Side-chain changes in a minibinder against a Panacea domain protein

A histidine on one strand of the target, an antitoxin SocA-like Panacea domain-containing protein, marked the site considered here. Valines and a leucine lay along the same strand, with loops nearby, and an 80-residue helical minibinder was modelled against this surface. All structures and outcomes below were predicted by computation, and none was tested experimentally.

Target sequence: METLPSVIQTDYKKLEQVLHYIIHHVGGLPHVGEPVLHKLLYFCDFDYYEMYEEPLTGEQYRKLELGPAPIDFDNTIQSLETQSKIVKLEVHYHGHPQEKFISLDEPDVSLLSARQLEVINETLERLSSMNATQISAFSHQDMPWKATEDKEIIDYELVFYRDPLTSVREYE

Starting binder sequence: RRLTPRERAARRGAKRNARWIVRNMTPETRAQYDAFIRANGLEEAAELGDVDGPDNDGDPAGDILLALATAFAMDQAHNQ

This is the structural model for those sequences.
Amino acid sequence: METLPSVIQTDYKKLEQVLHYIIHHVGGLPHVGEPVLHKLLYFCDFDYYEMYEEPLTGEQYRKLELGPAPIDFDNTIQSLETQSKIVKLEVHYHGHPQEKFISLDEPDVSLLSARQLEVINETLERLSSMNATQISAFSHQDMPWKATEDKEIIDYELVFYRDPLTSVREYE
Amino acid sequence: RRLTPRERAARRGAKRNARWIVRNMTPETRAQYDAFIRANGLEEAAELGDVDGPDNDGDPAGDILLALATAFAMDQAHNQ
């Protein structure tokens, strides 16, 4: 009998609030497009789970070649666009087209506790200066990504096997 | 009311980001921006905002540019 899958399920309302919050605070930076947003969201979720052993958004992430990718990213972006909370604009970044995600409103954080916001803010402070290449490489060193088979869903419990490079928690 | 130091720093960042975005638009996005500017009679404002300014609170060109970029973003959201 195969092991049962994780029961962690996406809280779509929290996912929407966290993603808008991330876009609001760092989406305007030149290097931040969809690839960087994918990883920032991943690290917010997995770092929070490592610290508190409960889900932040509970979003599901798939192991892709360039790093973890949230399965509900496009739907969540579409919801935020429909609400006129964000807009996409196409720019050039280092000679390549890139979609910029621009916040139009202050993010609604009513579903987020002070503790959850603190982890999000700390994650953004540590990682938001990384461009797509840098943050992809950083994610490749993270145990949850390494230990997952290609294109499979990444198990949150793998955060407890992180080495000091990516871990946000001290263990005894 | 007066902005806090944190709010002023965020506004300076927003002006830098808006300037970067406007300067790096793809030809398709630039065409939409220019059409927006023309349709709303904003050509003079666009010229006033199209200069470099200091990275401090006294950047009037940056204020204009941020307002234009914000208005354009809102227009794009409305017209999808």

In the starting complex, the binder's first helix laid Asn17 against target Gly28 and Leu29, and Trp20 against target Pro30, Val91 and Tyr93. Binder Asn24 hydrogen-bonded to the backbone of target His92, and binder Thr26 and Thr29 to that of Glu90. The fourth helix covered target Val87, Leu89 and Leu104.

1. Mutating binder alanine 73 to tyrosine was predicted to weaken binding severely. Ala73, in the fourth helix, had only grazed target Val87 and Leu104, and with tyrosine the binder could not be placed reliably. The methyl group probably occupied a gap too shallow for an aromatic ring. The starting design remained the running best.

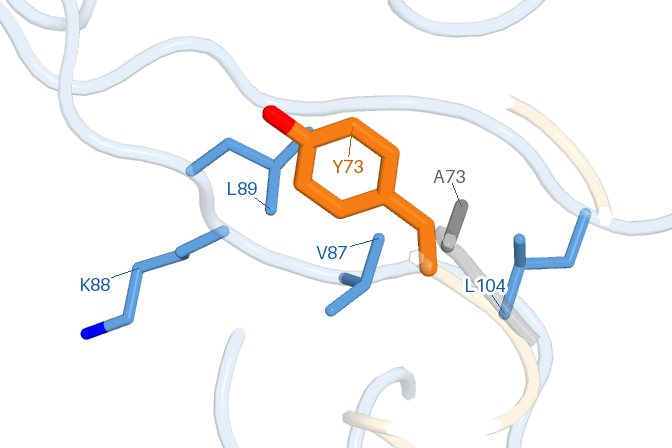
Alanine 73 to tyrosine, laid onto the earlier design's pose, with the old side chain gray, the new one orange and target Val87, Lys88, Leu89 and Leu104 blue. Each close-up shows one of several predicted models, with close polar atoms joined by dashes; the description keeps to bonds found in a majority of the models.

2. For binder threonine 26 to leucine, the predicted effect was strongly negative, and the mutation was dropped. From its loop, Thr26 had formed a main-chain hydrogen bond with target Glu90 and rested against Glu90, Val91 and His92. The variant had no dependable bound position. Leucine offers the same backbone groups, so threonine's compact shape or its hydroxyl may have held the loop in line with the strand.

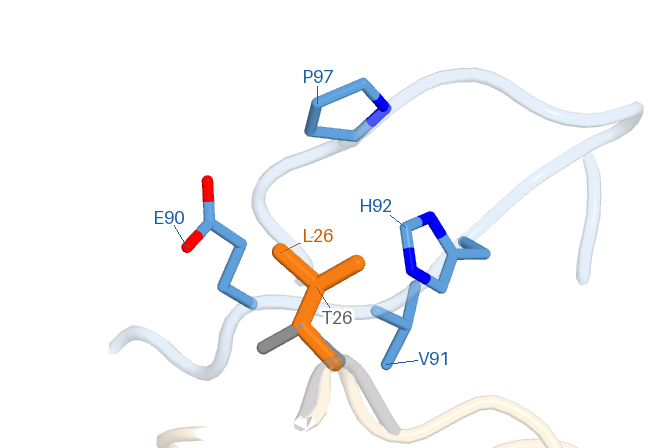
Threonine 26 to leucine, superposed on the earlier design's pose beside target Glu90, Val91, His92 and Pro97.

3. Changing binder phenylalanine 72 to valine was predicted to destabilize the complex greatly. The ring had extended from the fourth helix onto target Leu89, and without it no convincing arrangement emerged. Valine is also hydrophobic, but it is shorter and less suited to a helix, and it probably could not supply the same broad contact. Phe72 stayed.

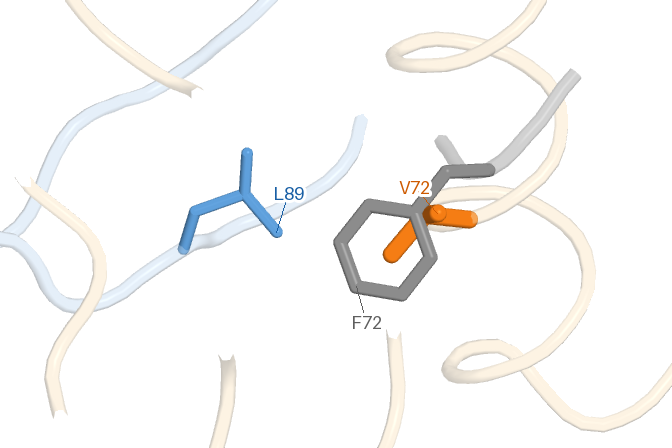
Phenylalanine 72 to valine, shown with target Leu89.

4. With the mutation of binder methionine 74 to arginine, predicted binding was stronger. Met74, in the fourth helix, had leaned on target Leu104. Arg74 kept that contact, hydrogen-bonded to the Leu104 backbone and formed a salt bridge with target Asp105. Arginine seemed to suit this loop because its hydrocarbon stem could stand in for methionine while its charged tip reached polar partners. This variant became the running best.

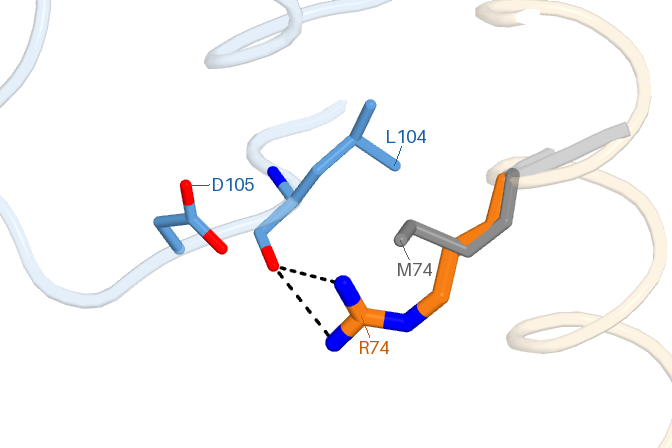
Methionine 74 to arginine, shown with target Leu104 and Asp105.

5. The mutation of binder glycine 13 to glutamine was predicted to be helpful. Gly13, in the first helix, had made no lasting contact, whereas Gln13 lay against target Leu29. Elsewhere, binder Glu28 no longer sat close to the like charge of target Glu90. The gain could have reflected the added packing, the eased repulsion or a steadier helix, since glycine favors helices poorly. Gln13 was carried forward with Arg74.

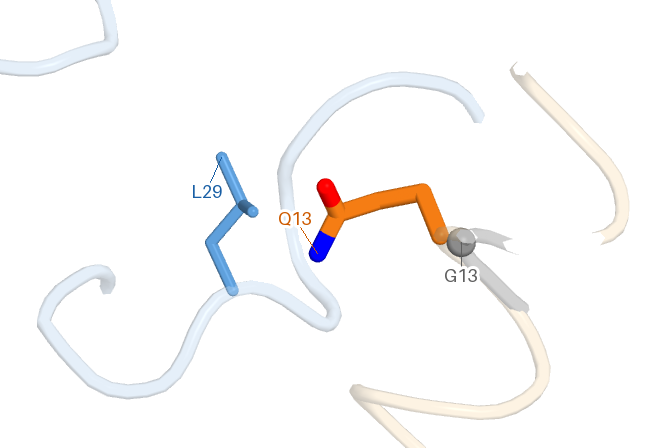
Glycine 13 to glutamine, shown with target Leu29.

6. Changing binder glutamine 76 to lysine was predicted to stabilize the complex. From the fourth helix, Gln76 had touched target Leu89, while Lys76 spanned both Val87 and Leu89. No salt bridge appeared, so the likelier benefit was lysine's longer run of methylene groups lying across the nonpolar strand. The running best now carried Gln13, Arg74 and Lys76.

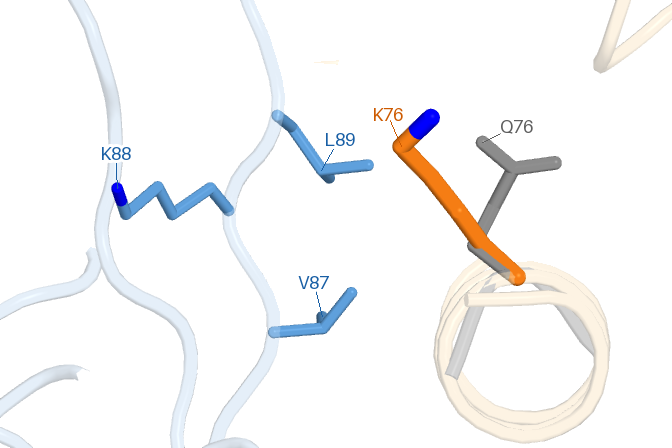
Glutamine 76 to lysine, shown with target Val87, Lys88 and Leu89.

7. After the mutation of binder phenylalanine 72 to histidine, predicted binding was much weaker. His72 lost the contact with target Leu89 and found no steady replacement. The interface also rearranged: binder Leu66 met target Leu104, binder Ala69 met target Val87, and Arg74 lost its hold on target Leu104 and Asp105. Taken with the valine result, this suggested that position 72 needed both size and nonpolar character to seat the fourth helix. The running best was unchanged.

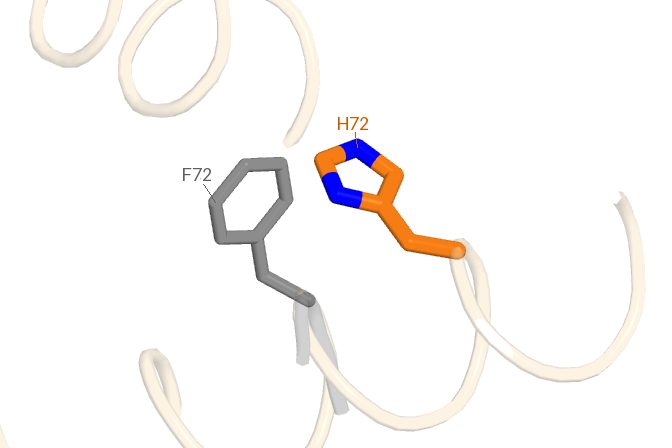
Phenylalanine 72 to histidine, with the old binder laid onto the new pose and no target residue near enough to draw.

8. Mutating binder histidine 78 to arginine was predicted to be harmless, though it brought no clear gain. Neither side chain, near the end of the fourth helix, engaged the target consistently. Unlike the arginine at position 74, this one found no partner, which probably explained its indifference. It was not carried forward.

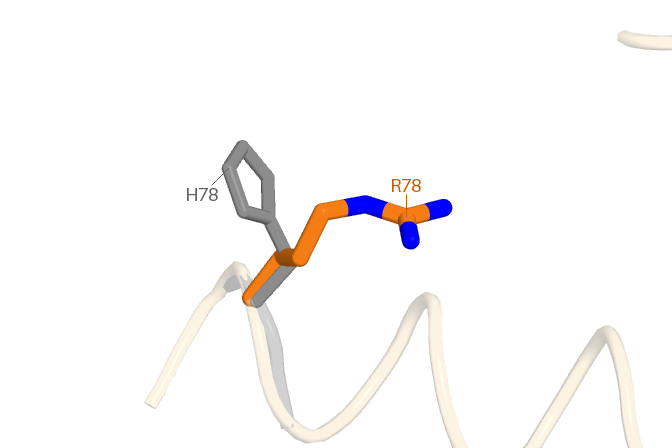
Histidine 78 to arginine, with no target residue near enough to draw.

9. For binder glutamine 80 to tyrosine, the predicted effect was negative. This terminal residue had hydrogen-bonded to the backbone of target Glu81 in the starting design, but in the running best it only brushed Glu81 and Val87. Tyr80 made no persistent contact. A flexible polar side chain may have fitted this edge better, although such faint contacts did not fully explain the loss. Gln80 was retained.

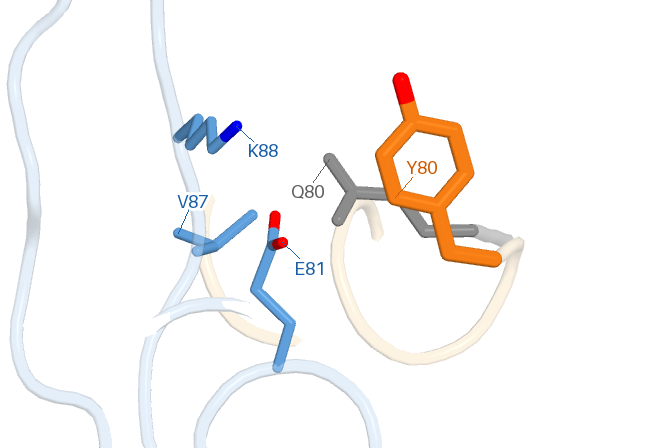
Glutamine 80 to tyrosine, shown with target Glu81, Val87 and Lys88.

10. Changing binder asparagine 17 to alanine was predicted to be very harmful. In the running best, Asn17 of the first helix sat against target Gly28, and the alanine variant had no well-defined placement. Because glycine lacks a side chain, a partner can approach its backbone closely, and a methyl group probably lacked the reach or polarity to match that surface. The mutation was discarded.

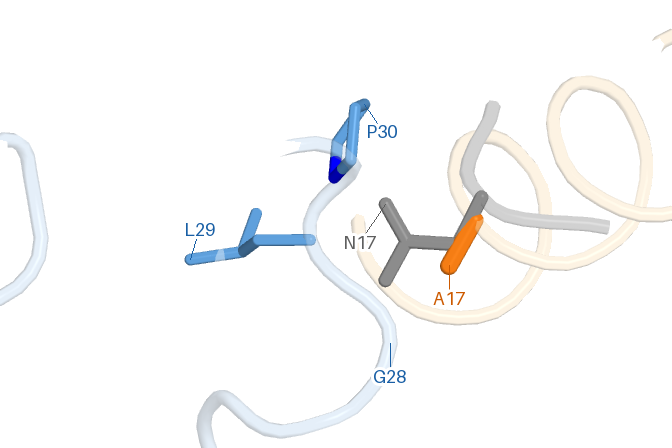
Asparagine 17 to alanine, shown with target Gly28, Leu29 and Pro30.

11. The mutation of binder proline 27 to phenylalanine was predicted to weaken binding sharply. Pro27 began the second helix and made only glancing contact with target His92, yet its replacement left the binder's position uncertain. Proline's rigid ring may have shaped the turn that presented Thr26 and Thr29 to the target strand, or phenylalanine may simply have been too bulky. The running best kept Pro27.

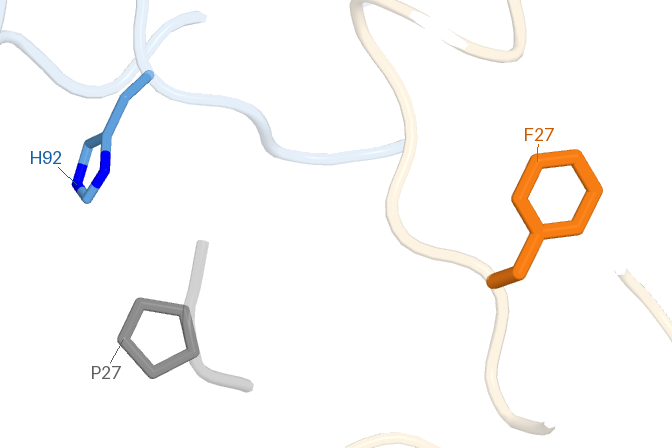
Proline 27 to phenylalanine, superposed on the earlier design's pose beside target His92.

12. Mutating binder isoleucine 21 to alanine made predicted binding far weaker, and the change was set aside. Ile21, in the first helix, had lightly touched target Gly28, Leu89, Val91 and Ile102. No trustworthy bound structure was obtained with alanine. Although each contact was slight, the isoleucine apparently filled a space between the target's loop and strands, and it may also have supported the binder's own fold.

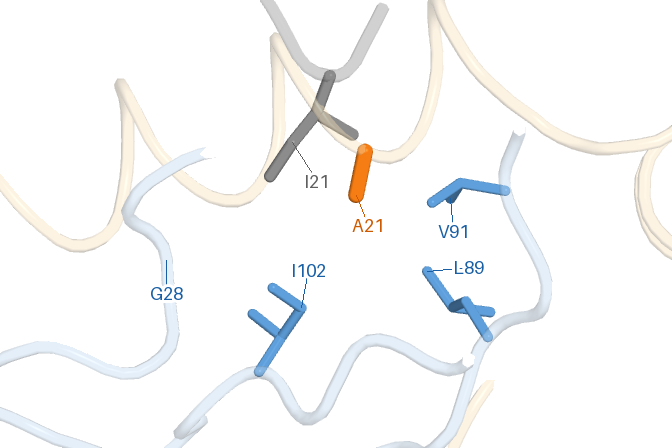
Isoleucine 21 to alanine, shown with target Gly28, Leu89, Val91 and Ile102.

13. Changing binder asparagine 17 to serine was predicted to destabilize the complex markedly. Ser17 preserved the contact with target Gly28 and even added a hydrogen bond to its backbone, so the contacts did not account for the result. Asparagine's longer amide may have set a better spacing from the loop. A new hydrogen bond was thus no guarantee of improvement, and serine was not adopted.

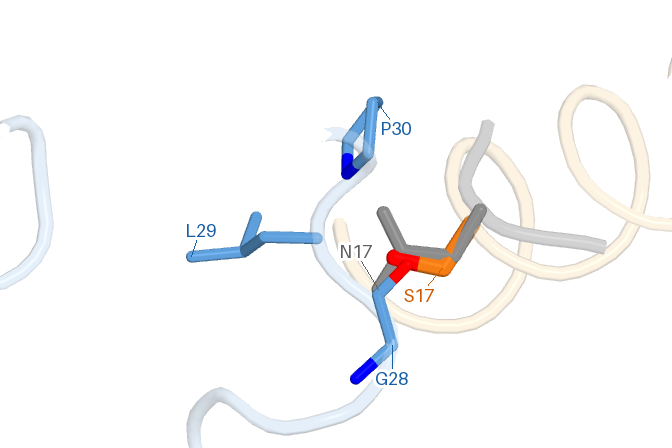
Asparagine 17 to serine, shown with target Gly28, Leu29 and Pro30.

14. For binder asparagine 17 to arginine, the predicted effect was severely negative. Where asparagine had nestled against target Gly28, arginine gave no credible bound arrangement, perhaps because a long, charged side chain could not fit so near the backbone. Smaller and larger replacements had now fared badly, suggesting a close match to asparagine's size and polarity. Asn17 remained.

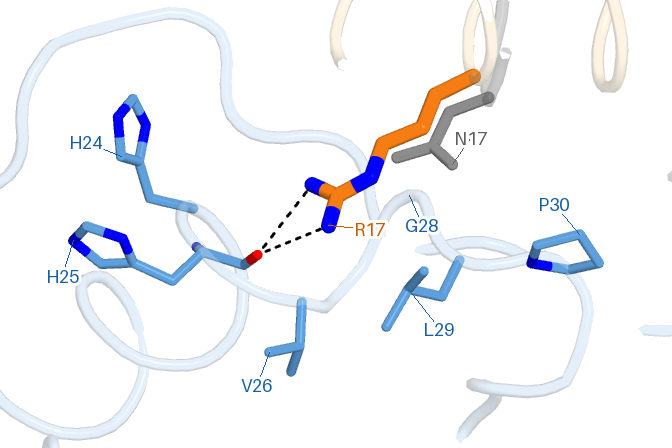
Asparagine 17 to arginine, shown with target His24, His25, Val26, Gly28, Leu29 and Pro30.

15. The mutation of binder alanine 73 to isoleucine was predicted to weaken binding. Alanine's light touch on target Val87 and Leu104 gave way to packing against Val87 and Ile102. Binder Ala77 moved from target Val87 to Leu104, and binder Gln80 gained hydrogen bonds to the backbones of target Glu81 and Ile86. Despite these additions, the extra bulk probably nudged the fourth helix into a poorer fit, a milder form of the crowding inferred for tyrosine. Ala73 was kept.

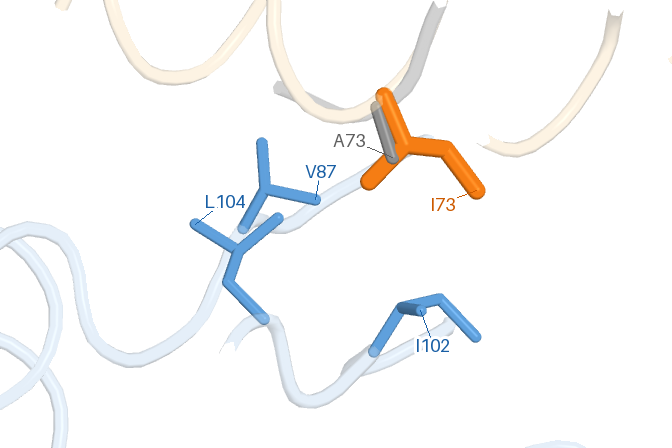
Alanine 73 to isoleucine, shown with target Val87, Ile102 and Leu104.

The best design overall was the variant from trial 6, which combined glycine 13 to glutamine, methionine 74 to arginine and glutamine 76 to lysine. Its predicted binding was much stronger than that of the starting design, and its interface was modelled with confidence.

Final binder sequence: RRLTPRERAARRQAKRNARWIVRNMTPETRAQYDAFIRANGLEEAAELGDVDGPDNDGDPAGDILLALATAFARDKAHNQ

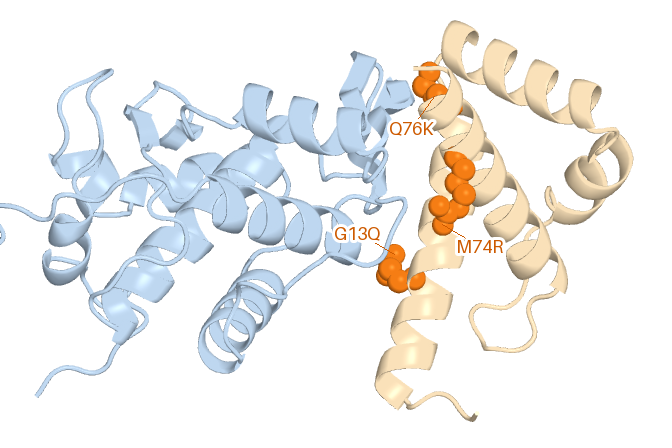
The whole final complex, with the target pale blue, the binder pale orange and the side chains that differ from the start as orange spheres.

Against the target's nonpolar Val87 and Leu89, the predictions favored a large hydrophobic ring at binder position 72 and the long stem of lysine at 76, with a small alanine at 73. At position 74 they favored arginine, which could pack against target Leu104 and pair with Asp105. Along the target loop from Gly28 to Pro30, they favored glutamine at binder position 13 and asparagine at 17, with a bulky aliphatic side chain at 21 bridging toward the strands. Binder Thr26 and Pro27 were preferred in the segment that hydrogen-bonded to the backbone of target Glu90 and His92. Binder Trp20, Asn24, Thr29 and Ala77 also carried contacts in the final model, although no trial varied them.

The predictions disfavored added bulk at binder positions 26, 27 and 73, a smaller or more polar residue at 72, truncation at 21, tyrosine at 80 and every replacement tried at 17. Overall, they favored keeping the closely fitted positions intact while flexible side chains at 13, 74 and 76 reached neighboring target surface.